# Reshaping a nanobody against a plasmid stabilization protein

The starting design is a nanobody that sits against a largely helical face of its target, a plasmid stabilization protein from Pseudomonadota. All structures and binding outcomes here are computer predictions, not measurements.

Target: MRLLRIHAAAAEEAAEAAAWYEKERPGLGADFEHAVDAALDLLEQEVVPLTSMPGVAGARGVKRLMLRRFPYAVIVRERDTEIFVIAFAH

Starting nanobody: QVQLQESGGGLVQPGGSLRLSCAASGRTFLFSRMGWFRQAPGKGREFVASISIDGSSTDYTDSVKGRFTISRDNAKNTMYLQMNNLKPEDTATYYCARGYGNVLTRSPELYHHWGQGTQVTVSS

A model of the two together, with the target as the first chain:
């Protein structure tokens, strides 16, 4: 397992997305957060192949993992002992 | 789903101090703006304090400013309320609460998860 770290701006993006989904339908914010939590578990366990970002970001080791059910990607930078979540992108 | 558990309530003399804790289960605490509310017998639920996801922004009801300090330790999934110079009017059941998004609000309707409450009694 790698140490998972989450950038404050990424946490805010996930929180705002959850708020938006909850406003659309009660309970959907919780569903979004479940999808986020599942994705973060996969990242900590190192069991899922990650897709490099296109362009310069990919060349600098930025990778992504798509959420289930929701059109969001978890954007990460990998290190030997940690994985750093830098964004939740639509 | 996040579960919230308050602790640290009790009986204290006027002028005394207490520190409330709110332990949260699960990783969703890292995405939560948090708040403290209180309810005295025969009164409605009243906003006390709120804190943004990273702790950089706080809000307090006027009657507690300068006496209460909200804080959070995201590594421990715990929010705190340090209550100093307690007064009899601070006597209430205190609830921690969690809402979606990062815009601070005093409206209890915008907090979606609540703890069970902890009793604070300020009496001589």
């Amino acid at each position: 397992m790698r140490l998972l770290r989450i950038h404050a701006a990424a946490a805010e993006e996930a929180a705002e997305a959850a708020a938006w989904y909850e406003k659309e339908r009660p309970g959907l914010g919780a569903d979004f957060e479940h999808a986020v939590d599942a994705a973060l578990d996969l990242l900590e366990q190192e069991v899922v192949p990650l897709t490099s970002m296109p362009g310069v970001a990919g060349a600098r080791g930025v990778k992504r993992l798509m959420l289930r059910r929701f059109p969001y990607a978890v954007i990460v930078r990998e290190r030997d002992t940690e994985i750093f979540v830098i964004a939740f992108a639509h | 789903q996040v579960q919230l558990q308050e602790s640290g309530g009790g009986l204290v003399q006027p002028g005394g101090s207490l520190r409330l804790s709110c332990a949260a289960s699960g990783r969703t605490f890292l995405f939560s703006r948090m708040g403290w509310f209180r309810q005295a017998p025969g009164k409605g639920r009243e906003f006390v304090a709120s804190i943004s996801i990273d702790g950089s922004s706080t809000d307090y009801t006027d009657s507690v400013k300068g006496r209460f300090t909200i804080s959070r330790d995201n590594a421990k999934n715990t929010m705190y309320l340090q209550m100093n110079n307690l007064k009899p009017e601070d006597t209430a059941t205190y609830y921690c609460a969690r809402g979606y998004g990062n815009v601070l609000t005093r409206s209890p309707e915008l907090y979606h998860h609540w703890g069970q409450g902890t009793q604070v009694t300020v009496s001589s």

Numbering runs sequentially along each chain, with no antibody scheme. In the nanobody's CDR1 loop, Arg27 forms salt bridges with target Asp37, Asp41 and Glu44, while Phe31 rests on a hydrophobic patch of Ile6, Ala11, Ala14, Ala15, Val36, Leu40 and Phe88. CDR2 meets target Ala11 through Ile53. In CDR3, Arg98 pairs with target Glu33, Tyr100 lies across Ala18, Ala19, Glu22, Gly29 and Glu33, and Gly101 makes a backbone hydrogen bond with Ala15.

Each round applies replacements to the nanobody and compares the result with the incumbent, the best design so far.

Round 1. Ile53→Leu with Tyr100→Ile is predicted to weaken binding. Position 53 shifts from target Ala11 to Glu12. Ile100 keeps much of tyrosine's footprint but loses Ala19 and the hydrogen bond to the Ala30 backbone, and neighbouring Gly101 loses its bond to Ala15. Either replacement could be responsible.

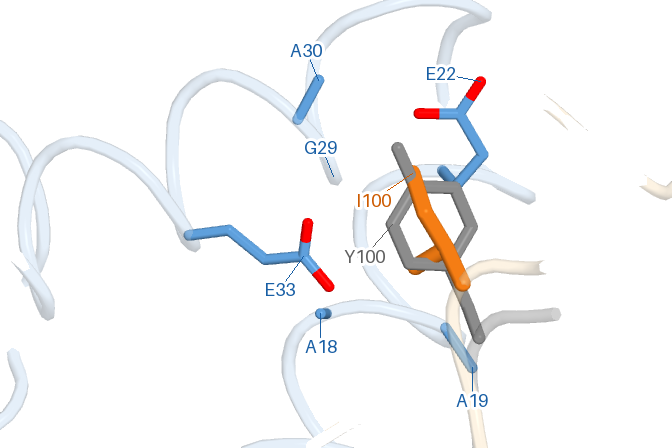
Tyr100→Ile, with the old side chain gray, the new one orange, and target residues including Ala18, Glu22 and Ala30 blue. Dashes in these pictures mark polar contacts in a single prediction; the description keeps to bonds found in a majority of the models.

Round 2. Leu30→Arg, in CDR1, ranks lower. Leucine only grazes target Ile6 and Ala11, and arginine adds just a brush with Leu4, none of which offers its charge a partner. Elsewhere, Ile53 and Gly101 lose their contacts, suggesting a small shift in seating.

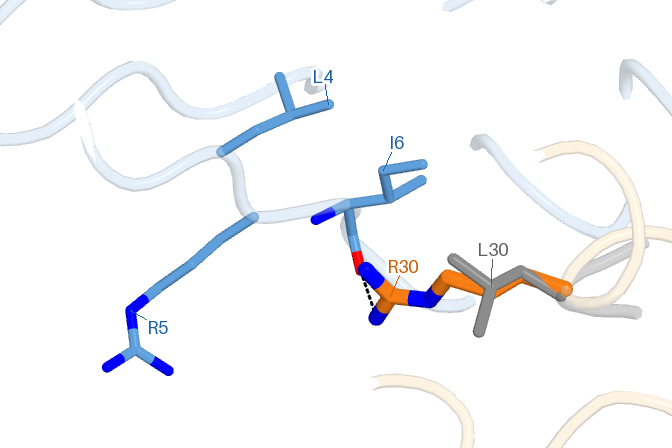
Leu30→Arg near target Leu4, Arg5 and Ile6.

Round 3. With Arg98→His and Tyr100→Thr, predicted affinity falls sharply, and the nanobody can no longer be placed reliably. Histidine is short and mostly uncharged, a poor substitute in the salt bridge to target Glu33, while threonine offers little of tyrosine's flat surface. Both losses may matter.

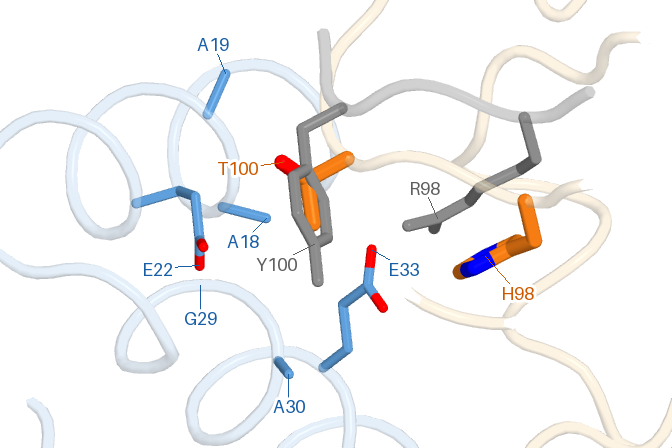
Arg98→His and Tyr100→Thr with target Ala18, Glu22 and Glu33.

Round 4. Arg27→Thr with Phe31→Ile is far inferior by the score and leaves the binding mode uncertain. Threonine cannot reproduce arginine's salt bridges to the target's acidic cluster, and isoleucine puts a smaller group on the hydrophobic patch. This round cannot separate their effects.

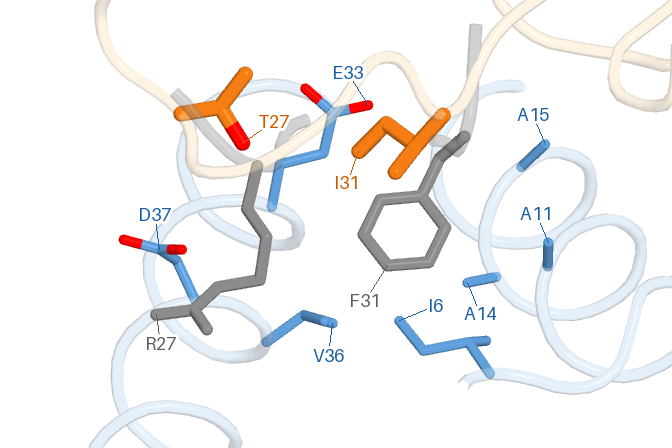
Arg27→Thr and Phe31→Ile, laid onto the earlier pose, with target Ala14, Val36 and Asp37.

Round 5. Tyr100→Phe and Gly101→Val rank much lower, with no dependable placement. Phenylalanine keeps the ring but lacks the hydroxyl that probably bonds to the target's Ala30 backbone. Valine adds branched bulk where glycine lets the loop approach Ala15 closely.

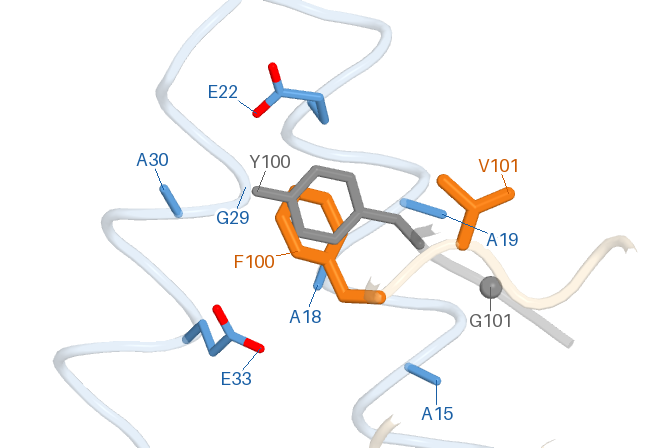
Tyr100→Phe and Gly101→Val with target Ala15, Ala19 and Ala30.

Round 6. Arg27→Tyr alone is predicted to weaken binding greatly, and the pose becomes unclear. Tyrosine could in principle cover target Leu40 as arginine does, but it brings no positive charge to Asp37, Asp41 and Glu44. That charge is the likely missing ingredient, here and perhaps in round 4.

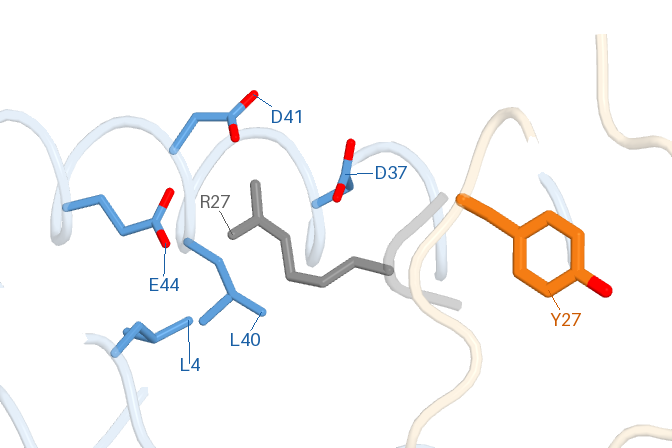
Arg27→Tyr, laid onto the earlier pose, with target Asp37, Leu40, Asp41 and Glu44.

Round 7. Leu30→Phe with Tyr100→Arg sends predicted affinity steeply down, without a trustworthy pose. Phenylalanine enlarges a residue at the interface's edge. Arginine might seem suited to target Glu22 and Glu33, but much of tyrosine's resting place is alanine and glycine, which plausibly prefer a flat ring.

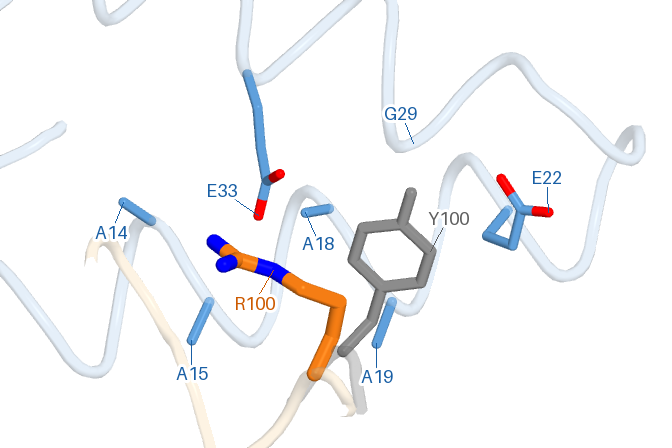
Tyr100→Arg, laid onto the earlier pose, with target Ala18, Glu22 and Glu33.

Round 8. Phe31→Gly plus Gly101→Ser ranks far lower, and the model cannot settle on an arrangement. Glycine removes the side chain covering the target's hydrophobic patch, while even a small serine may crowd the backbone contact with Ala15.

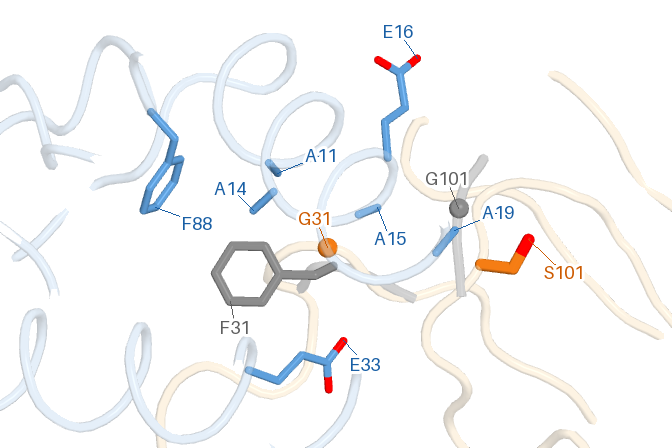
Phe31→Gly and Gly101→Ser with target Ala11, Ala14 and Ala15.

Round 9. Phe31→Leu with Gly101→Ser is also far inferior by the score, again with doubtful placement. Keeping a hydrophobic side chain over target Ala14 and Val36 does not rescue the serine variant. Suspicion falls on position 101, although leucine may itself fit poorly.

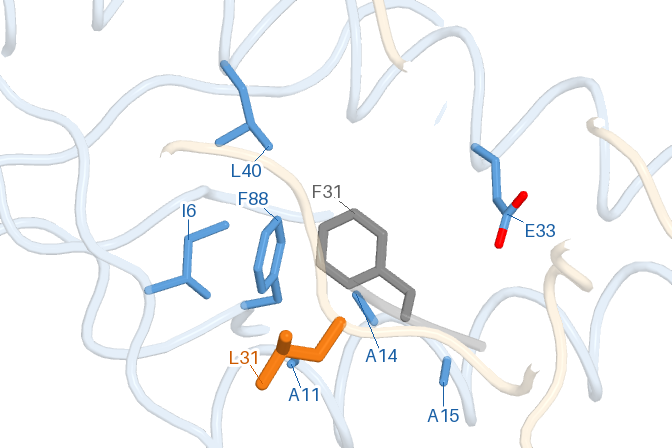
Phe31→Leu with target Ile6, Ala14 and Phe88.

Round 10. His112→Lys, in CDR3, lowers predicted affinity. Histidine only skims target Glu22, and lysine, despite its complementary charge, finds no lasting partner. Ile53 also loses Ala11. A nearby acid evidently does not guarantee a salt bridge.

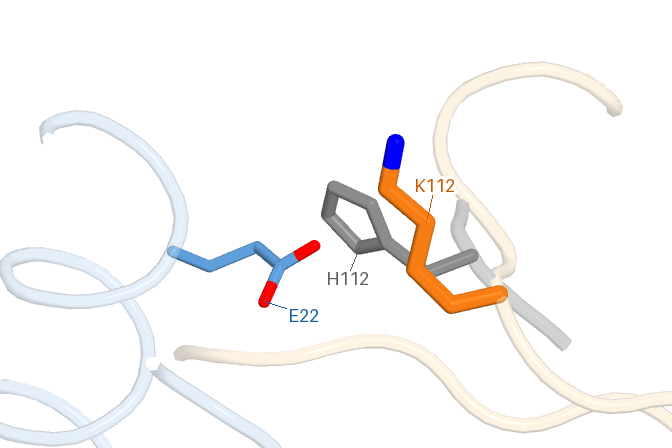
His112→Lys near target Glu22.

Round 11. Thr28→Ala, in CDR1, is predicted to strengthen binding and gives a new incumbent. Threonine leans against target Glu33, whereas alanine makes no consistent contact, and Ile53 gains a contact with Glu12. Trimming the side chain may let the loops settle differently, but the contacts do not establish why.

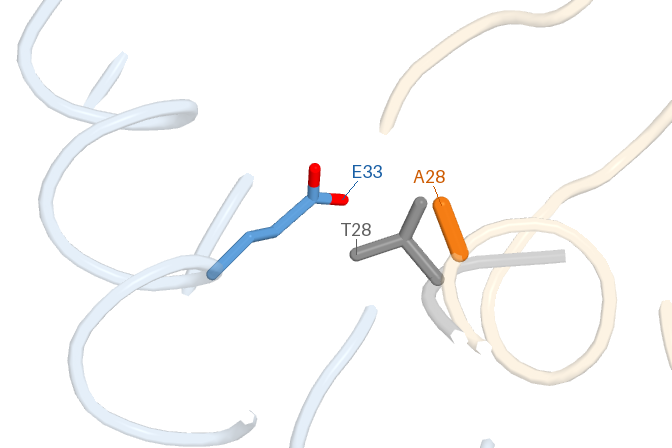
Thr28→Ala beside target Glu33.

Round 12. Arg98→Gln with Gly101→Gln ranks far below this incumbent and yields no credible pose. Neutral Gln98 cannot form the salt bridge with target Glu33, and Gln101 introduces a long side chain where the backbone meets Ala15. Either could be costly.

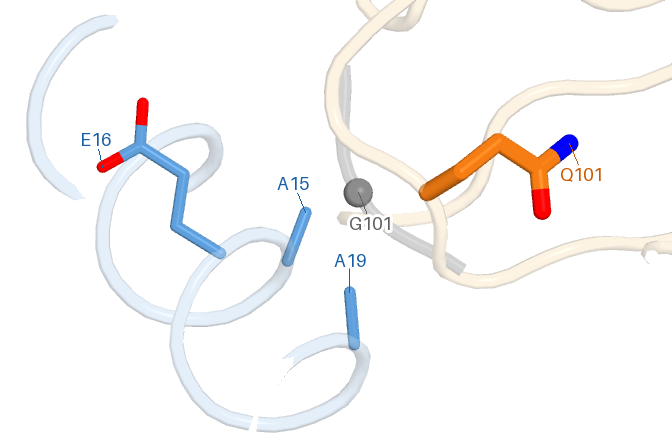
Gly101→Gln with target Ala15, Glu16 and Ala19.

Round 13. Tyr100→Trp with Asn102→Tyr is predicted to weaken binding substantially. Tryptophan covers much the same surface but hydrogen-bonds to target Glu33 instead of the Ala30 backbone. Where asparagine scarcely reaches Glu12, Tyr102 presses against it and hydrogen-bonds to it, while its backbone bonds to Glu16. These plausible contacts leave the drop unexplained.

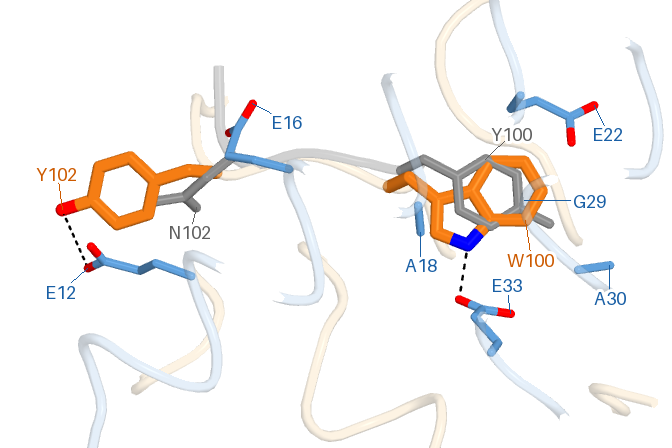
Tyr100→Trp and Asn102→Tyr with target Glu12, Glu16, Ala30 and Glu33.

Round 14. Gly26→Thr in CDR1 and Ser52→Asn in CDR2 are together superior by the score, and both join Ala28 in the incumbent. Neither position holds a steady target contact before or after, so the effect is probably indirect. Phe31 and Ile53 now press against target Ala15, Phe31 leaves Phe88, and the nanobody's Asp54 escapes a like-charge encounter with target Glu12.

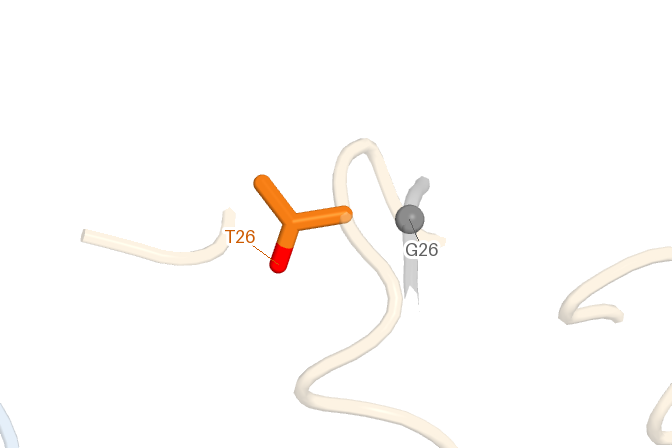
Gly26→Thr, with no target residue close enough to draw.

Round 15. With Leu30→Arg and Phe31→Leu, predicted affinity falls a long way. Arg30 stays marginal, brushing target Leu4 and Ala11. Leu31 keeps Ala11 and Ala14 but gives up Ile6, Ala15 and Val36. Arg27 also loses a hydrogen bond to the Asp37 backbone, and Asn102 loses the incumbent's contacts with Glu12 and Glu16. Thinner hydrophobic coverage may compound the cost seen for Arg30 in round 2.

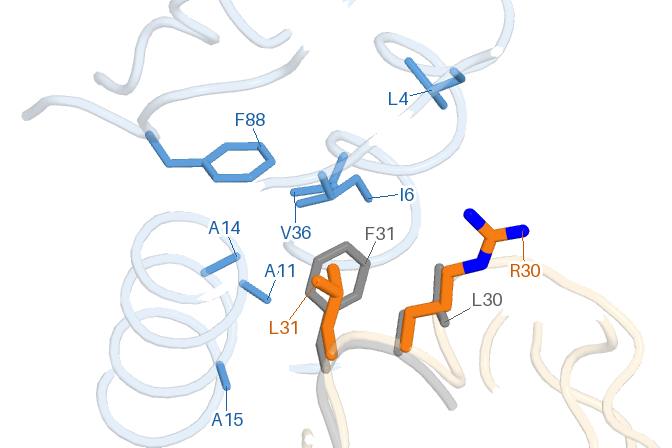
Leu30→Arg and Phe31→Leu with target Ile6, Ala11, Ala14 and Val36.

Round 16. Phe31→Ile with Ile53→Val ranks higher and becomes the incumbent. Ile31 releases target Ile6 and Ala11 but holds Ala14, Ala15 and Val36, while Val53 keeps Ala11 and leaves Ala15. CDR1 rearranges its contacts: Thr26 and the Arg27 backbone hydrogen-bond to Asp37, and Ala28 meets Glu33. Arg27 gives up its salt bridges to Asp37 and Asp41 and its bond to the Asp37 backbone. The smaller side chains may allow this reseating. Ile31 also appeared in round 4, so that loss may reflect Thr27 or the different background.

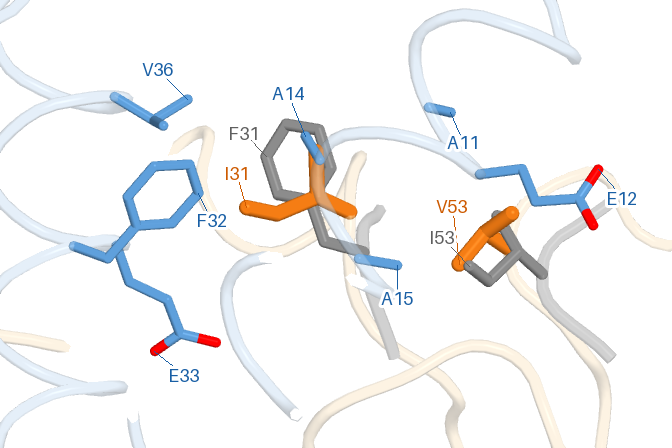
Phe31→Ile and Ile53→Val with target Ala11, Ala14, Ala15 and Val36.

The best design overall carries Thr28→Ala, Gly26→Thr, Ser52→Asn, Phe31→Ile and Ile53→Val. It ranks far above the start, and its interface is predicted with confidence.

Final nanobody: QVQLQESGGGLVQPGGSLRLSCAASTRAFLISRMGWFRQAPGKGREFVASINVDGSSTDYTDSVKGRFTISRDNAKNTMYLQMNNLKPEDTATYYCARGYGNVLTRSPELYHHWGQGTQVTVSS

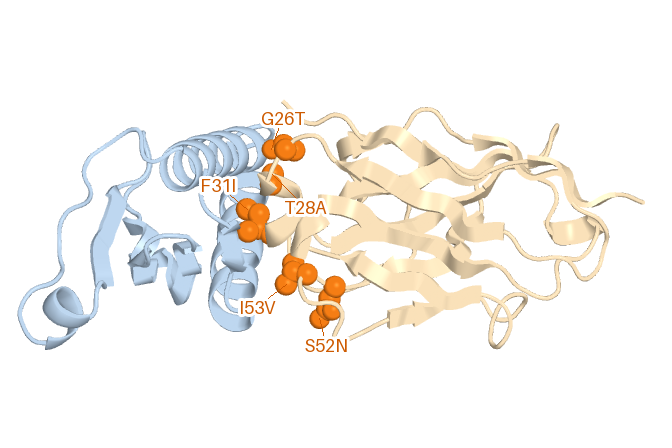
The final complex, with the target pale blue, the nanobody pale orange and the changed side chains as orange spheres.

For this target, the predictions favor hydrophobic contact with the alanine-rich surface, flanked by partners for its acids. In CDR1, that means arginine at 27, reaching target Leu40 and Glu44, a small residue at 28, and threonine at 26 to bond with Asp37. Position 31 suits a hydrophobic side chain spanning Ala14, Ala15 and Val36, which can be isoleucine when Val53 covers Ala11. Leu30 adds contact with Ile6.

In CDR3, the predictions favor Arg98 and His112 at target Glu33, Tyr100 lying across the helices and bonding to the Ala30 backbone, and Gly101 against Ala15, with Asn102 meeting Glu12 and Glu16. Positions 98, 100 and 101 were only changed alongside other replacements, so their individual importance is inferred. The changes to avoid are removing the charge at 27 or 98, introducing arginine at 30 or lysine at 112, replacing the tyrosine at 100, and adding a side chain at 101.